The target is a RelE/ParE family toxin from a type II toxin-antitoxin system of an unclassified Sphingomonas; the sequence shown may be only one domain of it.

Target: MVRVELSNEAFVDLDEIASYSIAMFGVDVADAYVSELHKAFALLSEFPELGVLVAELKRRPRCLPCGRHRIFYRYEDDIVLVIRVLHHAMDPRQWLD

Starting design, a 72-residue minibinder: ELKRVLRELRELKEEIKRELGEGSSLVKMLEAVLFIFESATDDDDYYSEEDVAEWLEYNLDAVRKEFRRRRR

In silico complex, binder last:
Amino acid sequence: MVRVELSNEAFVDLDEIASYSIAMFGVDVADAYVSELHKAFALLSEFPELGVLVAELKRRPRCLPCGRHRIFYRYEDDIVLVIRVLHHAMDPRQWLD
Amino acid sequence: ELKRVLRELRELKEEIKRELGEGSSLVKMLEAVLFIFESATDDDDYYSEEDVAEWLEYNLDAVRKEFRRRRR
């Protein structure tokens, strides 16, 4: 099992997803969706290579789809660092450093 | 193509269950892959079938390689 850590930007992404989901669909739907995202992080702790390497992006992150979002992360030194959680329609080149 | 990859994933999972047991880490990995796929397609949301199929194929290939290594 590897450690999963979230960047400051990924924490902000999750807060924004939760807030949007509550506003649009209510607390119960938002809680279920956020739980789905946390389940995906737990799967990365067990299977850190579950996401496909996106070599063409700077910093060469891995990408795992989850719900309507994509989880961009790096796996190095037995640590999974979640960089961003972006809506699948967003262009990652515009939102990743 | 997506239907083909999903069928192959499910068939491989059942074969691995028979050979290595339900508690195998490979079975758990395939269950994780299916969970993620269902999450990504649970909504009538707009996504690229080619991107999801590529991700599924990537994981299917990884499991096939490891299964072959473990069986012998």

The site spans a target helix (Glu36 to Leu43), a loop (Phe47 to Val52), strands and a turn from Arg62 to Arg70, and His88. The binder meets it with helix 2, helix 3 and the loop between them. All structures, and the effect of each mutation, are computational predictions rather than measurements. Each trial is compared with the reference, the best design so far, initially the starting design.

Trial 1 mutates Tyr47 to Trp in the binder's loop, where the tyrosine rests against target His88. Predicted affinity is essentially unchanged. The indole keeps that contact, reaches target Pro65 and Arg70, and hydrogen bonds to the Gly67 backbone, but these additions bring no clear benefit.

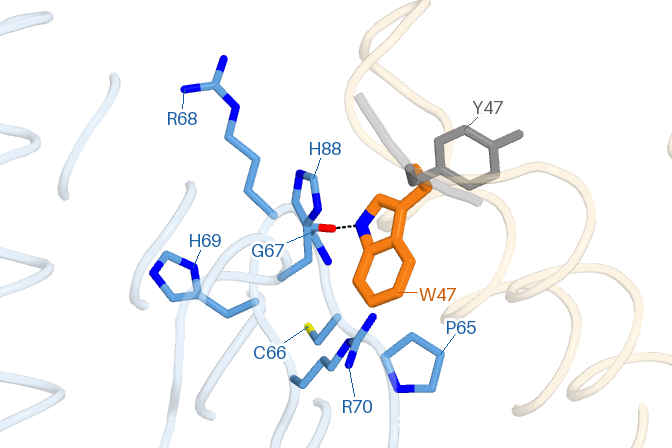
Tyr47 to Trp near target Pro65, Gly67, Arg70 and His88, with the old side chain gray, the new one orange and target residues blue. Only one of the repeated predictions is pictured each time, with dashes for its possible hydrogen bonds; the text goes by what most predictions agree on, which may be fewer bonds.

Trial 2 changes binder Lys28 to Tyr. This helix 2 lysine only grazes target Phe47. Predicted affinity falls sharply, and the binder can no longer be placed reliably. A rigid ring may fit poorly where a flexible lysine can bend away, though the contacts do not establish this.

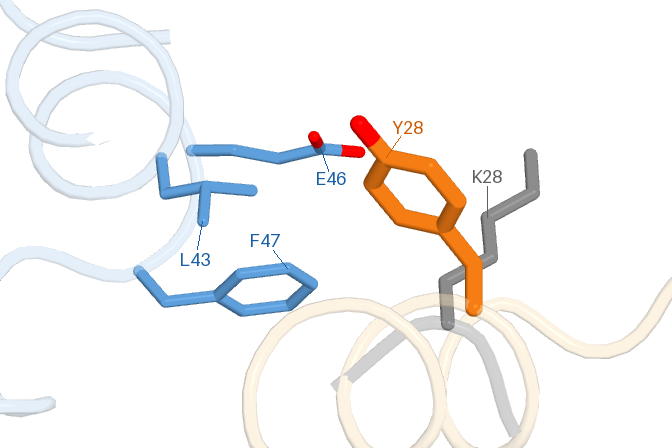
Lys28 to Tyr, overlaid on the reference pose, near target Leu43, Glu46 and Phe47.

Trial 3 takes Phe35 to Leu in helix 2, where the ring lies against target Glu36, Lys39 and Leu43. Predicted affinity holds steady. Leucine only brushes Leu43, while binder Met29 takes up a contact with target Leu50 that binder Trp55 loses. The phenyl ring appears dispensable.

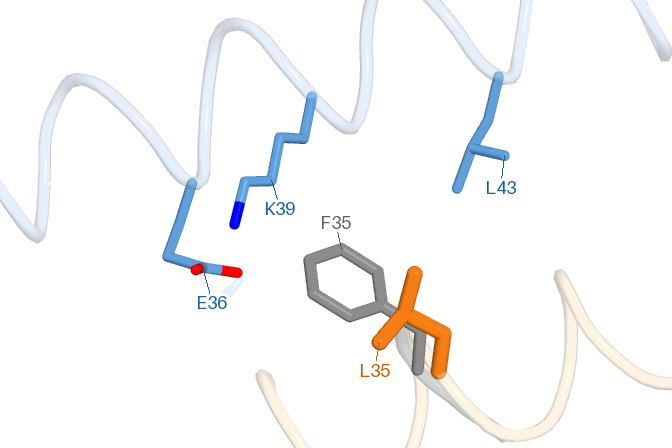
Phe35 to Leu beside target Glu36, Lys39 and Leu43.

In trial 4, the mutation is Asn59 to Val in helix 3. The asparagine hydrogen bonds to the backbone of target Leu50. There is a large decrease in predicted affinity, and the binding mode becomes uncertain. Valine's side chain cannot hydrogen bond, so it may leave that backbone group without a partner.

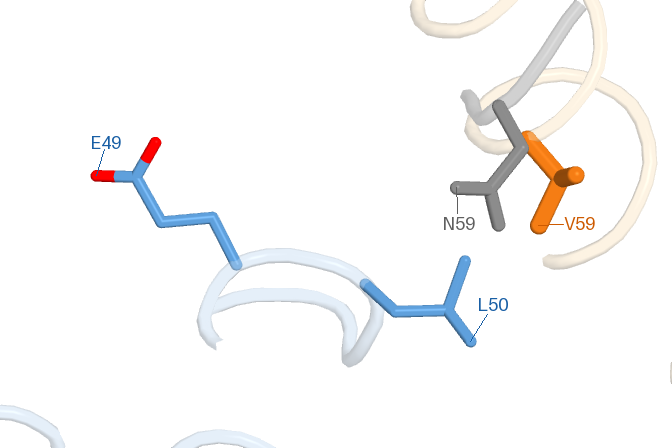
Asn59 to Val beside target Glu49 and Leu50.

Trial 5 changes Ala40 to Phe in helix 2, where the alanine just reaches target Pro65 and Gly67. Predicted affinity stays about level. The ring packs against Pro65 and Cys66, and binder Tyr46 settles against target His88, but binder Ile36 loses Pro65. There seems to be room here, with gains and losses perhaps cancelling.

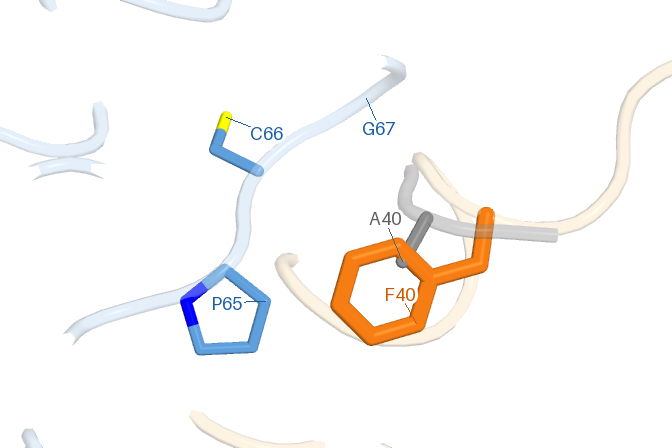
Ala40 to Phe beside target Pro65, Cys66 and Gly67.

Trial 6 mutates Ala32 to Trp. This helix 2 methyl group sits against target Leu43 and Phe47. Predicted affinity decreases steeply, with no dependable placement of the binder. The helices probably approach too closely here to admit a larger side chain.

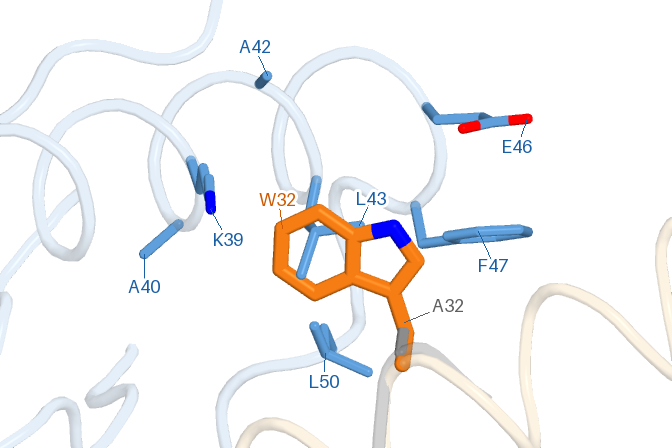
Ala32 to Trp, overlaid on the reference pose, near target Leu43, Phe47 and Leu50.

Trial 7 changes Tyr46 to Phe in the binder's loop. The tyrosine uses its backbone to hydrogen bond with target His88. Predicted affinity hardly moves. Phenylalanine retains only a light touch on His88, suggesting that neither the hydroxyl nor that bond contributes much.

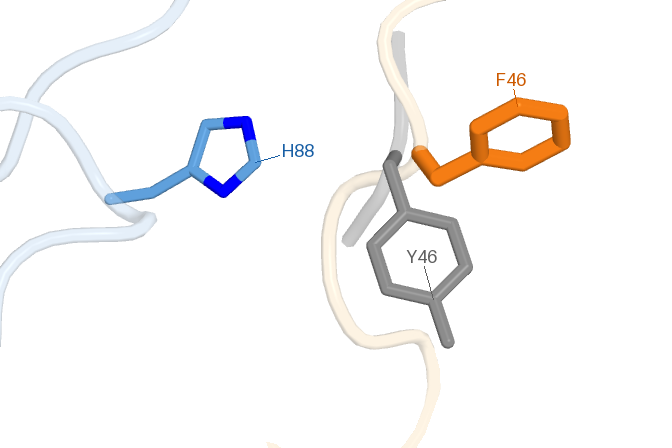
Tyr46 to Phe beside target His88.

Trial 8 takes Ile36 to Tyr in helix 2, where the isoleucine nestles among target Ala40, Leu43, Leu64 and Pro65. Predicted affinity falls. Tyrosine still contacts Ala40, Leu43 and Leu64, and hydrogen bonds to the Pro65 backbone. However, binder Ala32 and Phe35 lose Leu43, and Phe35 also loses Lys39. The longer side chain seems to shift helix 2, at a cost that new contacts with target Leu50 and Gly67 do not repay.

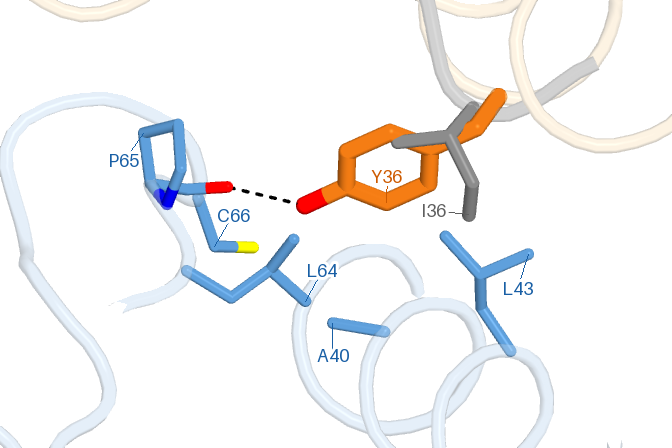
Ile36 to Tyr, with the old binder overlaid on the new pose, among target Ala40, Leu43, Leu64 and Pro65.

Trial 9 mutates Tyr58 to Leu in helix 3. The tyrosine packs against target Val52 and hydrogen bonds to Arg62 and the Glu49 backbone. Predicted affinity falls a long way. Leucine keeps only the Val52 contact, and binder Ile36 loses target Ala40. Nonpolar packing alone is apparently insufficient at this position.

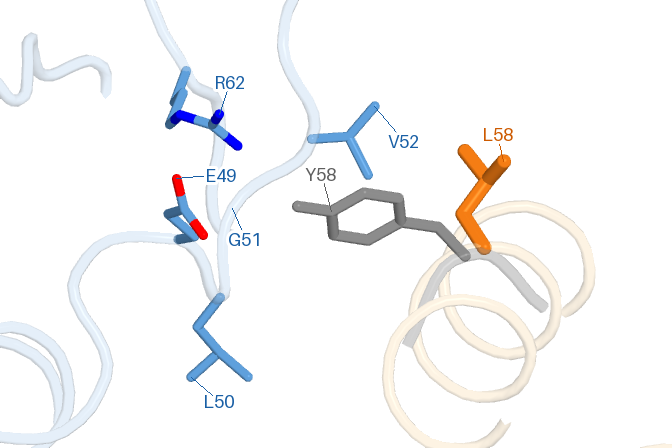
Tyr58 to Leu near target Glu49, Val52 and Arg62.

Trial 10 changes Asn59 to Leu, at the binder residue that hydrogen bonds to the target's Leu50 backbone. Predicted affinity decreases greatly, and the complex is poorly defined. Leucine resembles asparagine in shape and suits a helix better than valine, so the missing polar amide is the likeliest explanation for both results.

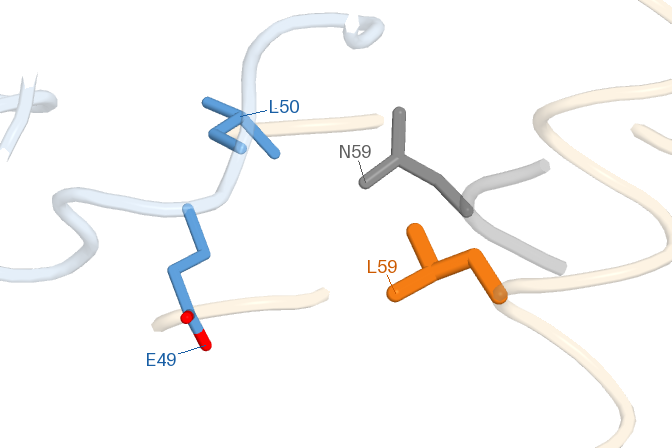
Asn59 to Leu beside target Glu49 and Leu50.

Trial 11 takes Trp55 to Leu in helix 3. The tryptophan contacts target Leu50, Val52, Leu64 and Pro65 and hydrogen bonds to the Leu50 backbone. A steep fall in predicted affinity follows, leaving the binder's position in doubt. Leucine probably underfills this hydrophobic patch, and it has no counterpart to the indole NH.

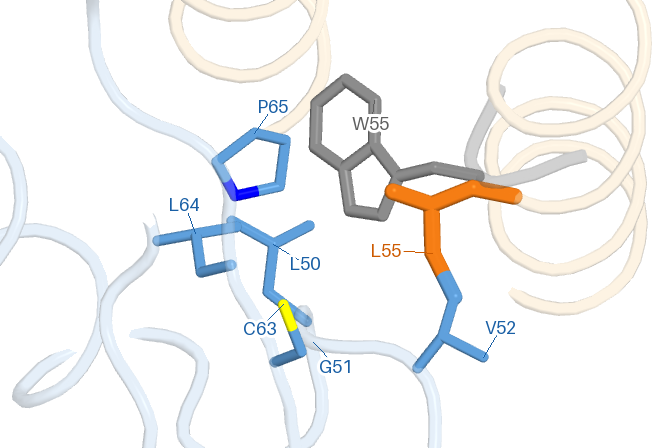
Trp55 to Leu among target Leu50, Val52, Leu64 and Pro65.

Trial 12 changes Trp55 to Ile, replacing the same indole between the target's Leu50 loop and Leu64 strand. Predicted affinity falls heavily, again without a reliable binding mode. Both aliphatic replacements remove the broad ring and its hydrogen bond together, so either or both may matter.

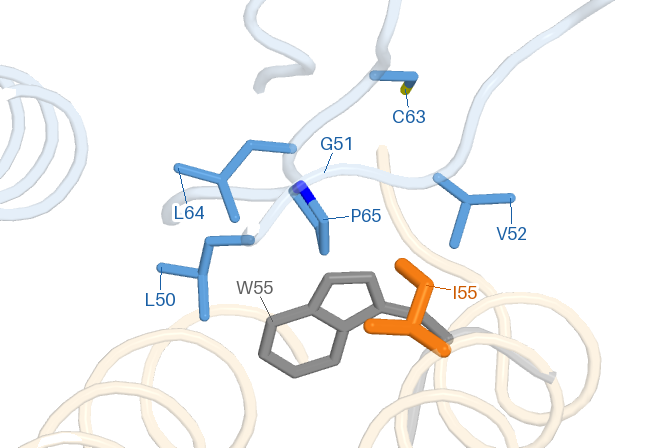
Trp55 to Ile, overlaid on the reference pose, among target Leu50, Val52, Leu64 and Pro65.

Trial 13 mutates Tyr46 to Leu, at the binder loop residue whose backbone bonds to target His88. Predicted affinity remains much the same. Like phenylalanine, leucine merely skims His88, so this position does not appear to need a ring.

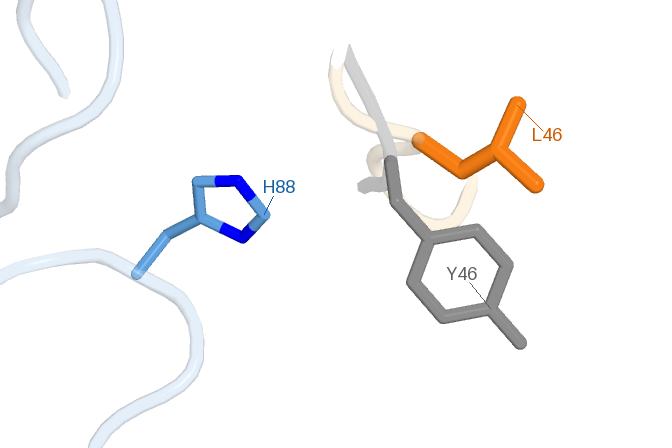
Tyr46 to Leu beside target His88.

Trial 14 changes Ala40 to Leu, at the binder methyl group lightly touching target Pro65 and Gly67. Predicted affinity rises, and this design becomes the reference. Leucine packs against Pro65 and Cys66. Binder Tyr47 gains a hydrogen bond to the target's His69 backbone, and binder Ser39 packs against target Glu36. Binder Asp51 loses its salt bridge to target Arg70, and binder Trp55 loses target Val52. Phenylalanine reached the same residues without benefit, so the smaller, more flexible leucine may fit this space better.

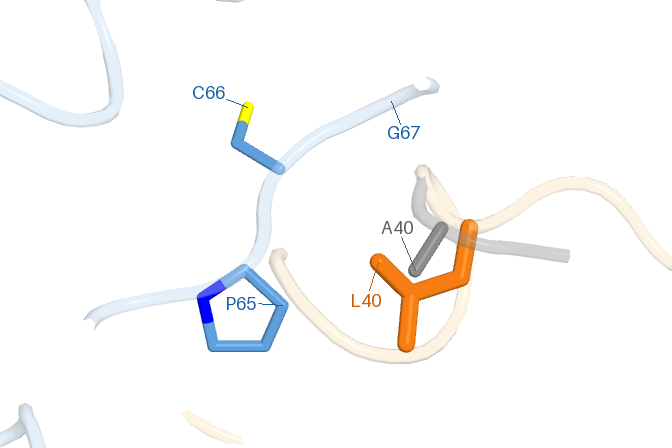
Ala40 to Leu beside target Pro65, Cys66 and Gly67.

Trial 15, on the Leu40 reference, takes binder Ala32 to Leu, where the alanine faces target Leu43 and Phe47. Predicted affinity decreases sharply, and no trustworthy arrangement emerges. As with tryptophan, crowding is the likely cause, even though the surroundings are hydrophobic.

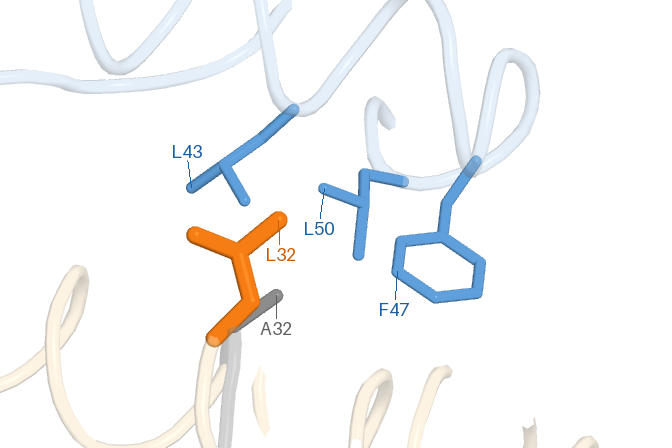
Ala32 to Leu, overlaid on the reference pose, near target Leu43, Phe47 and Leu50.

Trial 16 mutates binder Phe35 to Trp. In the current reference, the phenyl ring contacts target Lys39 and Leu43. Predicted affinity increases, and Trp35 joins Leu40 in the new reference. The indole also reaches Glu36. Binder Tyr58 gains target Gly51, while binder Ile36 loses target Ala40 and binder Ser39 loses its packing against Glu36. Since leucine and phenylalanine performed alike, the gain may require the indole's greater breadth across the target helix.

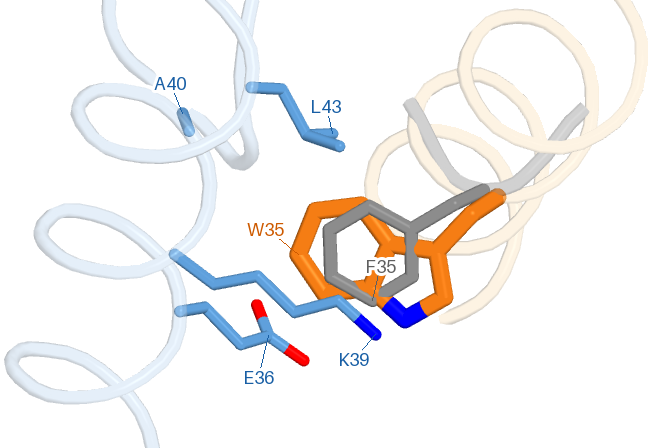
Phe35 to Trp against target Glu36, Lys39 and Leu43.

Trial 17 changes binder Tyr58 to His. The tyrosine now contacts target Gly51 and Val52 and hydrogen bonds to Arg62 and the Glu49 backbone. Predicted affinity shows little change, so the reference stands. Histidine keeps Val52 and the Glu49 bond but loses Gly51 and Arg62, while binder Trp55 and Asn59 gain packing against target Val52 and Leu50, respectively. Set beside the leucine result, this suggests that a ring bonding to Glu49 matters more than reaching Arg62.

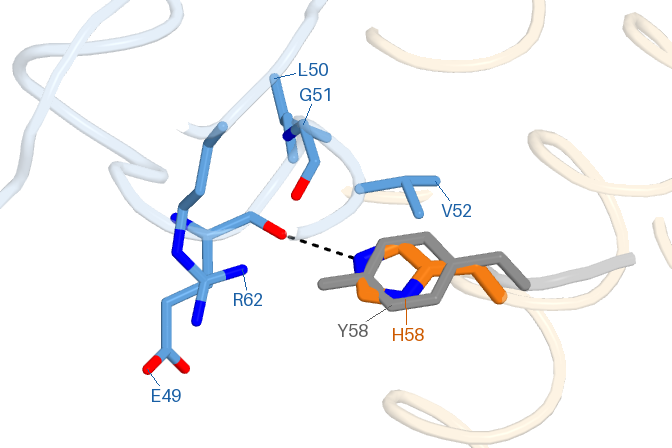
Tyr58 to His near target Glu49, Gly51, Val52 and Arg62.

Trial 18 takes Ser39 to Tyr in helix 2, where the serine hydrogen bonds to the backbone of target Gly67. Predicted affinity falls substantially. Tyrosine contacts target Tyr33, Glu36, Cys66 and Gly67, but the hydrogen bond is gone, and binder Tyr58 loses target Gly51. A short polar side chain seems to suit this spot better than a bulky ring.

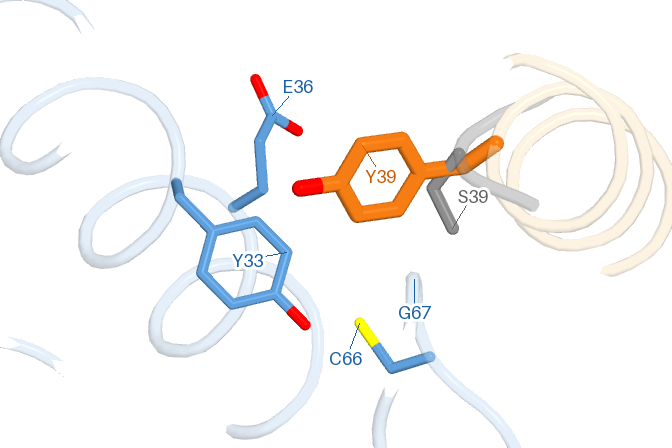
Ser39 to Tyr near target Tyr33, Glu36, Cys66 and Gly67.

The best design is that of trial 16, carrying Ala40 to Leu and Phe35 to Trp. Its predicted affinity is far higher than that of the starting design, and its interface is modelled with confidence.

Final design: ELKRVLRELRELKEEIKRELGEGSSLVKMLEAVLWIFESLTDDDDYYSEEDVAEWLEYNLDAVRKEFRRRRR

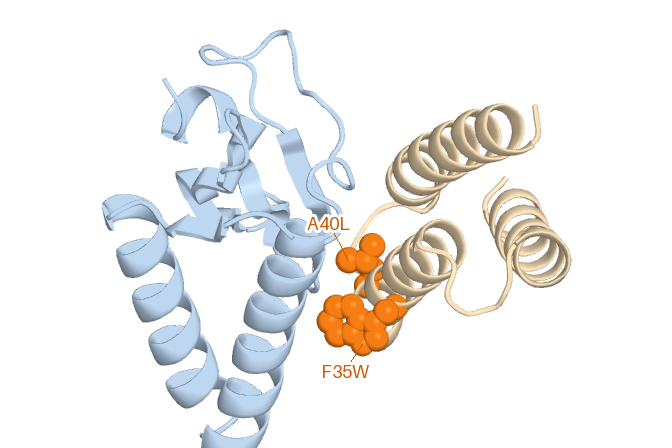
The final complex, with the target pale blue, the binder pale orange and the side chains that differ from the start as orange spheres.

Against this target, the predictions favor a closely fitted hydrophobic face on binder helix 2: a small Ala32 against target Leu43 and Phe47, a broad Trp35 across the target helix, an aliphatic Ile36 against Leu43 and Leu64, and a medium-sized Leu40 over Pro65 and Cys66. Binder Ser39 is best kept small and polar for the target's Gly67 backbone.

On helix 3, they favor side chains that hydrogen bond to the target's Glu49 and Leu50 backbone: Trp55, which also covers Leu64 and Pro65, a polar ring such as Tyr or His at 58, and Asn59. Binder loop positions 46 and 47 tolerate the replacements tried. The changes to avoid, by these predictions, are added bulk at binder position 32, tyrosine at 28, 36 or 39, and aliphatic side chains at 55, 58 or 59.